# Nanobody variants against a BIG2 domain-containing protein

The target is a BIG2 domain-containing protein from unclassified Gemmatimonadota.

Target sequence: MTSRISVWLGALIPALVAVGCNPNTTVGLGRATTMLIDPAAVKLSAGDSSKMTVQILDEAGRPLLATAQATSTVPKVASVGPDPSASPDPRITGFRVRALSAGTSYIRITGLGLSDSVKVLVP

Starting nanobody, numbered sequentially along the chain: EVQLVESGGGLVQAGGSLRLSCAASGFTISIFHATWYRQAPGKEREWVAAILPDGRIYYADSVKGRFTISRDNSKNTVYLQMNSLKPEDTAVYYCNVGFDYPDGYYLEYWGQGTQVTVSS

In silico complex, binder last:
Amino acid sequence: MTSRISVWLGALIPALVAVGCNPNTTVGLGRATTMLIDPAAVKLSAGDSSKMTVQILDEAGRPLLATAQATSTVPKVASVGPDPSASPDPRITGFRVRALSAGTSYIRITGLGLSDSVKVLVP
Amino acid sequence: EVQLVESGGGLVQAGGSLRLSCAASGFTISIFHATWYRQAPGKEREWVAAILPDGRIYYADSVKGRFTISRDNSKNTVYLQMNSLKPEDTAVYYCNVGFDYPDGYYLEYWGQGTQVTVSS
Repeated sequence: MTSRISVWLGALIPALVAVGCNPNTTVGLGRATTMLIDPAAVKLSAGDSSKMTVQILDEAGRPLLATAQATSTVPKVASVGPDPSASPDPRITGFRVRALSAGTSYIRITGLGLSDSVKVLVP
Repeated sequence: EVQLVESGGGLVQAGGSLRLSCAASGFTISIFHATWYRQAPGKEREWVAAILPDGRIYYADSVKGRFTISRDNSKNTVYLQMNSLKPEDTAVYYCNVGFDYPDGYYLEYWGQGTQVTVSS
């Protein structure tokens, strides 16, 4: 069994959760702190596509079972959609970025209170 | 009282089957994502199968086609049906459930685990 997490930060909700658990059941409270995106930037010719993967980590570096969302700031230049085939791991969200016309767009990615973006250049 | 209890482990011959149960009380399991993990002696814990509140299901490559995860909301229980068991499936199996808050905090529960031993 992995380490138990004690939540004693004076908040009533964490204290109630800790008091309400059977001794054979471990409770944890954590926080998402890091979003890892691969690749960090994309350059694609019009008509091409690329996969993109996103992983959300907690403060201990553990990958979380969380789904990220992605949108393109300039959809005429580049589109983005879900691509479950980009990774078989449920802790990694997969996307497909498609280059449509010359220009620059950003893929904005959000999840579990975090956000980041990836530049997409279509020459 | 919150409780998450795994059961159904045991000793089985290679090629056999077992069904693990992860029974929840004190909370509604269907709004949590549920994951089975396993840990063999001397090895790191690994994820095996997951079922999300919306019904999406995932399997590790090593068990795909042999294991089936399911959830029975009326019994507040998640199951792992394990068929065609191999000696390398020998491990303690843990049930983990989690609930993700919009602000980035998450709450999770772990059971104490159930031993699965597959003899050759």

All structures and binding effects described here are predicted by computation, and none has been measured.

## CDR2 and the tip of CDR3

Y58F, in CDR2, is predicted to leave binding essentially unchanged. Both rings rest against target Pro90, so the hydroxyl appears dispensable. Elsewhere, binder Trp47 gains a hydrogen bond to target Asp89, and binder Pro102 loses its backbone bond to target Gly113. The starting design remains the parent.

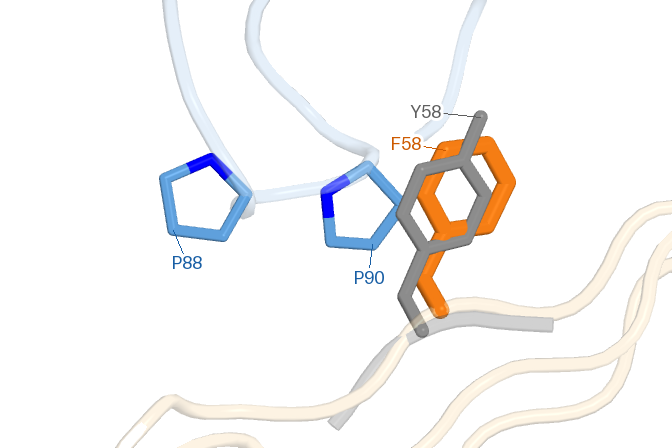
Y58F beside target Pro88 and Pro90, with the old side chain gray, the new one orange and target residues blue. In every panel, a dashed line is a polar contact in that particular model; the text follows the consensus of the predictions, so the two can differ.

The CDR3 swap D103N also has little predicted effect and is not kept. Aspartate and asparagine both merely graze target Leu112, so the charge seems to matter little.

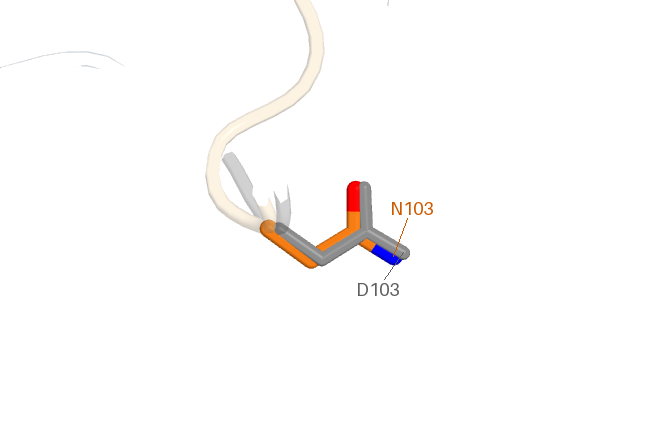
D103N, with no target residue near enough to be drawn.

Together, G104I and Y106N in CDR3 are predicted to diminish binding sharply. In the parent, Gly104 forms a backbone hydrogen bond with target Ala32. Tyr106 pairs its backbone with target Gly30, lies against Arg31 and Leu64, and hydrogen-bonds to Asp58 and Arg62. Asparagine is probably too short to do the same, but the variant cannot be placed reliably and neither swap is isolated.

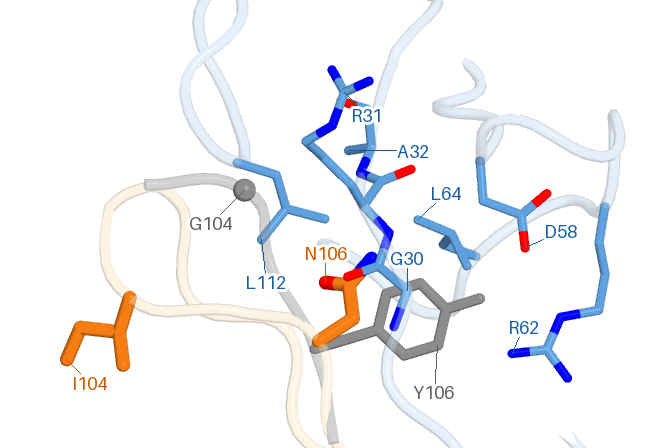
G104I and Y106N overlaid on the parent's pose, near target Gly30, Ala32, Asp58 and Arg62.

With G104S, predicted binding holds steady. Serine keeps the backbone bond to target Ala32, rests against that residue and hydrogen-bonds to the backbone of target Leu112. Binder Asp103 gains a backbone bond to target Arg31, while binder Pro102 loses its bond to Gly113. A small side chain evidently fits, but the parent keeps glycine.

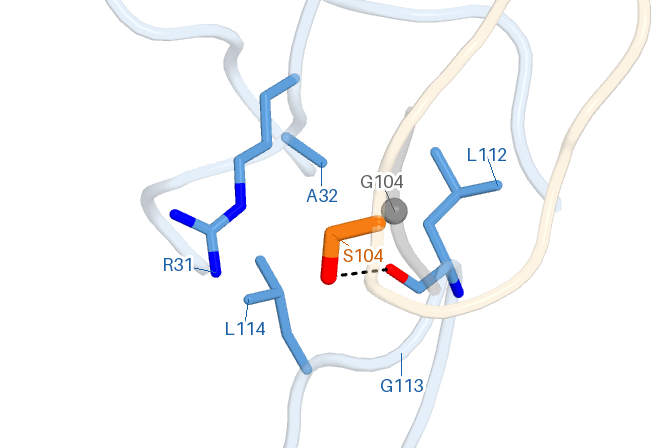
G104S near target Arg31, Ala32, Leu112 and Gly113.

## The CDR3 strand and flanking contacts

E108S is predicted to diminish binding. The parent's Glu108 pairs its backbone with target Gly28 and forms a salt bridge with target Arg62. Short, neutral serine cannot supply that bridge, which may matter in this parent, although the variant's own placement is uncertain.

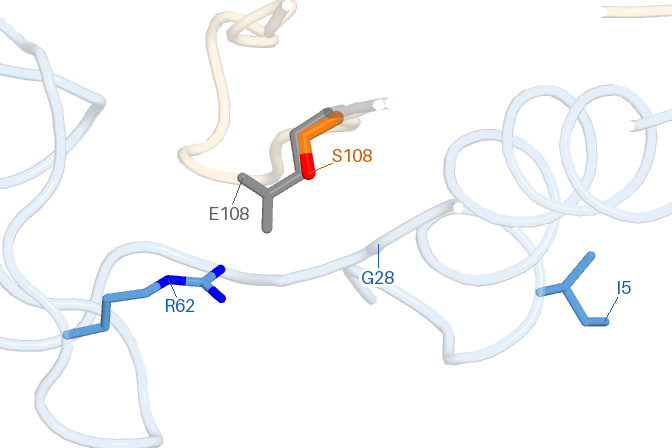
E108S near target Gly28 and Arg62.

Combining G104K with Y106N is predicted to diminish binding greatly. The tyrosine ring is again removed, and lysine adds length and positive charge near target Arg31. Either could be harmful, and there is no dependable model of the complex to distinguish them.

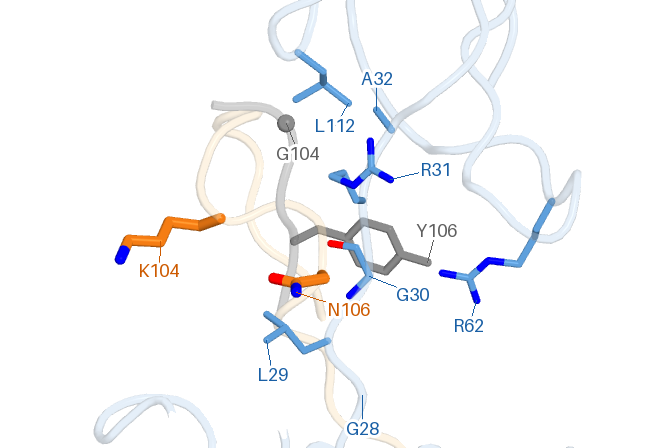
G104K and Y106N overlaid on the parent's pose, near target Gly30, Arg31, Ala32 and Arg62.

For Y58G with Y105E, the prediction is a steep loss of binding. The parent's Tyr58 covers target Pro90, and its Tyr105 lies along target Arg31. Glutamate might in principle pair with that arginine, but no trustworthy arrangement emerges. Losing either ring could be responsible.

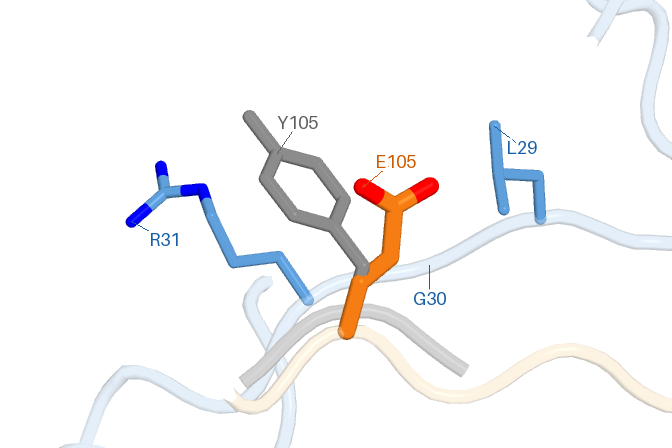
Y105E overlaid on the parent's pose, near target Leu29, Gly30 and Arg31.

## The surface around target Leu65

The CDR1 swap H33F is predicted to diminish binding. Binder His33 touches target Leu65, seemingly a good partner for phenylalanine, so the parent's contacts do not explain the result. The variant's position on the target is unresolved.

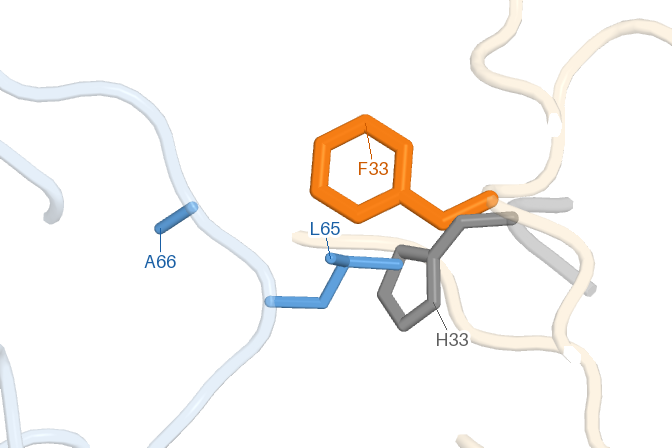
H33F beside target Leu65 and Ala66.

When H33F is joined by G104K, predicted binding falls much further below the parent, again without a reliable structure. The comparison with H33F alone suggests that lysine carries its own cost, perhaps by crowding the site where Gly104 meets target Ala32.

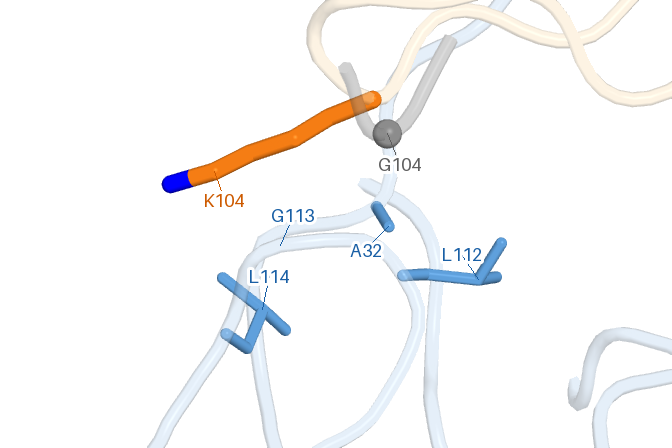
G104K near target Ala32, Leu112, Gly113 and Leu114.

D100L, in CDR3, is predicted to boost binding. Aspartate sits against target Leu112, whereas leucine contacts both Leu112 and Ala66. Replacing a charge with a hydrocarbon plausibly suits this nonpolar patch. The gain comes despite lost hydrogen bonds from binder Arg56 to target Thr67 and from binder Tyr106 to target Arg62. This variant becomes the parent.

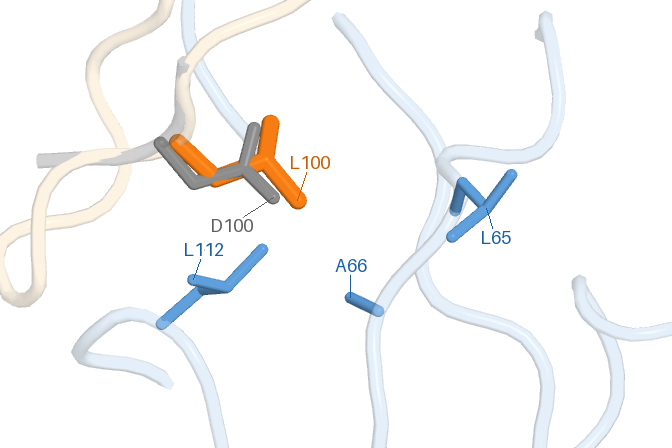
D100L among target Leu65, Ala66 and Leu112.

## CDR3 and its neighbors

Pairing P102R with Y105F is predicted to diminish binding severely. The parent's Pro102 only brushes target Leu112 and Gly113, and its Tyr105 rests on target Arg31. Removing proline may loosen the loop, or the tyrosine hydroxyl may matter, but the model is too uncertain to say.

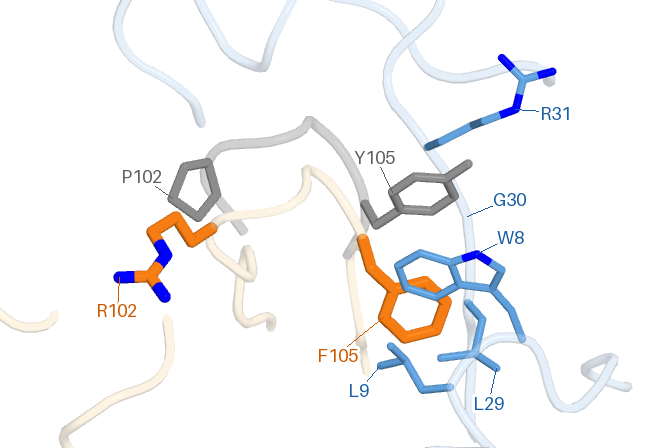
P102R and Y105F overlaid on the parent's pose, with target Trp8, Leu9, Gly30 and Arg31.

L100D with Y106V likewise brings a large predicted loss. Aspartate undoes the favorable leucine swap beside target Ala66 and Leu112. Valine lacks the reach and hydroxyl with which Tyr106 spans target Leu29 to Arg31 and bonds to Asp58. Both may contribute, though the variant finds no convincing placement.

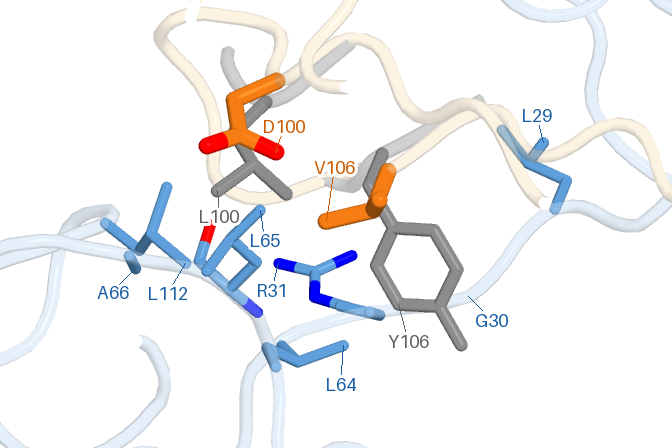
L100D and Y106V near target Gly30, Arg31, Ala66 and Leu112.

P53S in CDR2 and G98V in CDR3 are together predicted to boost binding. Position 53 makes no lasting target contact with either residue, and Val98 only skims target Leu65, where glycine had no steady contact. These contacts explain little. A change in loop shape or stiffness is possible, but neither swap can be credited alone. Both pass into the new parent.

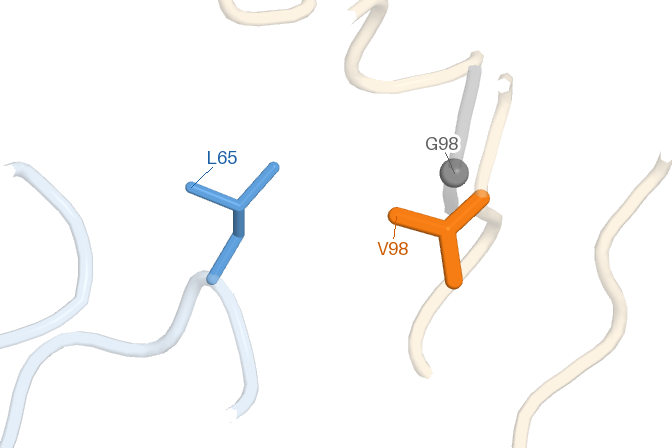
G98V near target Leu65.

## Aromatic positions in CDR2 and CDR3

Y58W with Y106W is predicted to diminish binding strongly. Trp58 spreads from target Pro90 onto Pro88 and Asp89, and binder Arg56 regains its bond to target Thr67. Trp106 keeps the backbone pairing with target Gly30 and touches more of that strand, but lacks the hydrogen bonds to Asp58 and Arg62 that Tyr106 makes in this parent. Broader contact may not compensate for those bonds, although Trp58 could share the blame.

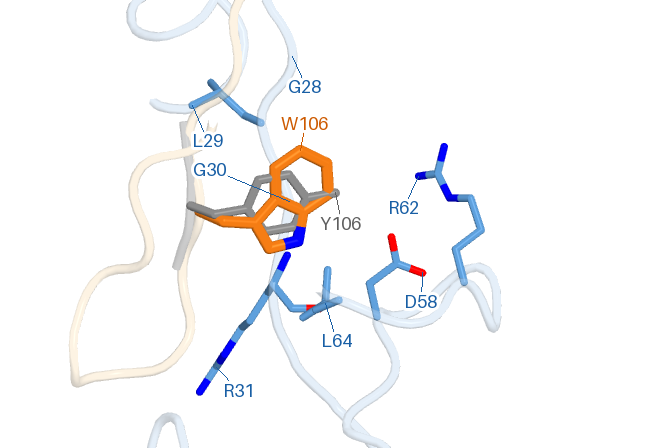
Y106W among target Gly30, Arg31, Asp58, Arg62 and Leu64.

A large drop in binding is also predicted for G104R with Y106H. Arg104 keeps the backbone bond to target Ala32 and reaches Gly113 and Leu114, but brings its positive charge close to target Arg31. His106 still bonds to target Gly30 and Asp58 but loses Arg62. Repulsion and the smaller ring are both plausible causes.

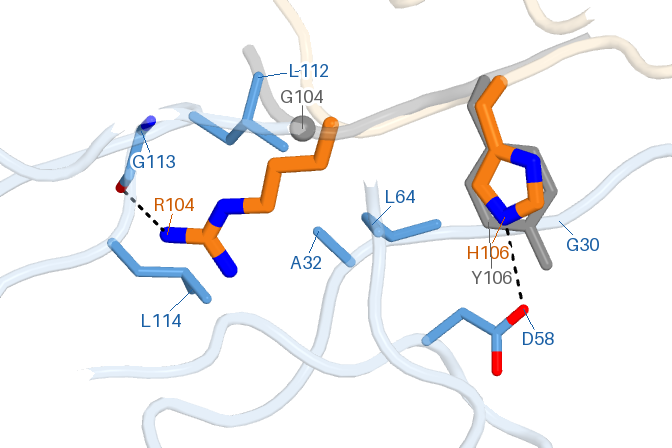
G104R and Y106H near target Gly30, Ala32, Asp58 and Gly113.

Y58F with the CDR3 swap F99Y leaves predicted binding about level, and neither is retained. Phe58 again preserves the contact with target Pro90, while position 99 has no persistent target contact with either ring.

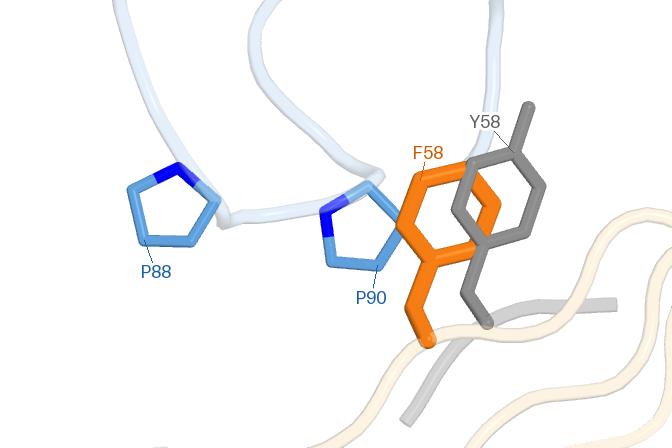
Y58F beside target Pro88 and Pro90.

L100F with E108S makes no appreciable difference to predicted binding, so the parent stands. Phe100 adds target Leu64 to leucine's contacts with Leu65, Ala66 and Leu112. Ser108 keeps the backbone bond to target Gly28 but gives up the salt bridge to Arg62. The extra nonpolar contact may offset that loss, or this parent may depend less on the bridge than the starting design does.

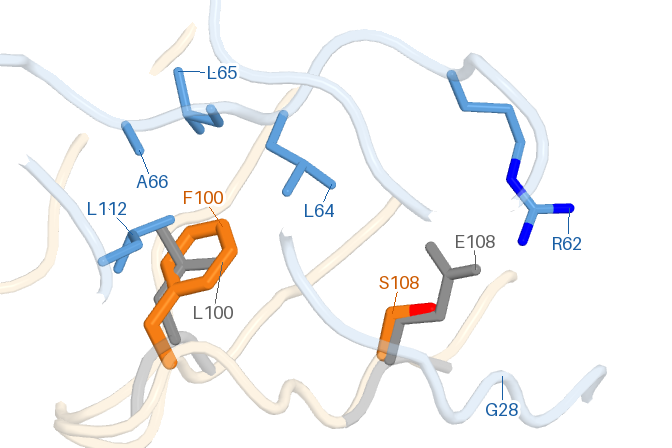
L100F and E108S near target Gly28, Arg62, Leu64, Leu65 and Leu112.

## The whole complex

The best design carries P53S, G98V and D100L. It is predicted to bind far better than the starting nanobody, with moderate confidence in the modelled interface.

Final sequence: EVQLVESGGGLVQAGGSLRLSCAASGFTISIFHATWYRQAPGKEREWVAAILSDGRIYYADSVKGRFTISRDNSKNTVYLQMNSLKPEDTAVYYCNVVFLYPDGYYLEYWGQGTQVTVSS

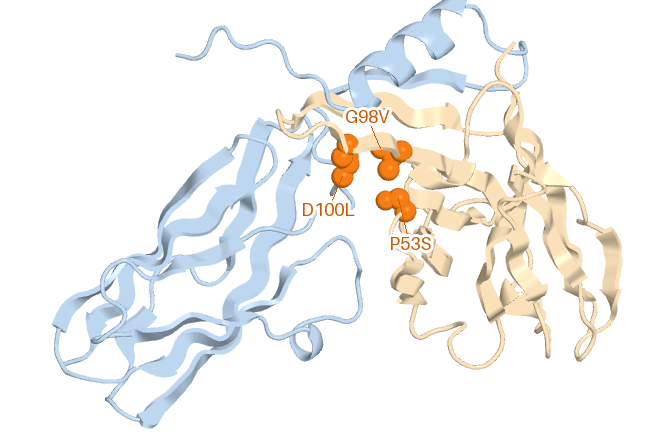
The final complex, with the target pale blue, the binder pale orange and side chains that differ from the start as orange spheres.

## What this target wants from a binder

The predictions favor an extended binder strand, from Gly104 to Gln112, whose backbone pairs with target Asn24 to Ala32. Tyrosine is preferred at binder position 106, where it offers both a ring and hydrogen bonds to target Asp58 and Arg62. Every variant replacing it fares much worse, though each includes another swap. Glu108 supplies a salt bridge to target Arg62 and is best kept, although serine is tolerated alongside Phe100 in the improved parent.

The clearest single predicted gain comes from leucine in place of aspartate at binder position 100, facing target Leu65, Ala66 and Leu112. Ser53 and Val98 are favored as a pair. Position 58 accepts tyrosine or phenylalanine against target Pro90, and histidine is preferred to phenylalanine at 33. The binder's N-terminus and Trp47 also contact the target but remain untested.

The models favor keeping position 104 small, as glycine or serine, and avoiding long, positively charged side chains there. They also argue for caution in replacing Pro102 or Tyr105, whose individual roles remain unresolved.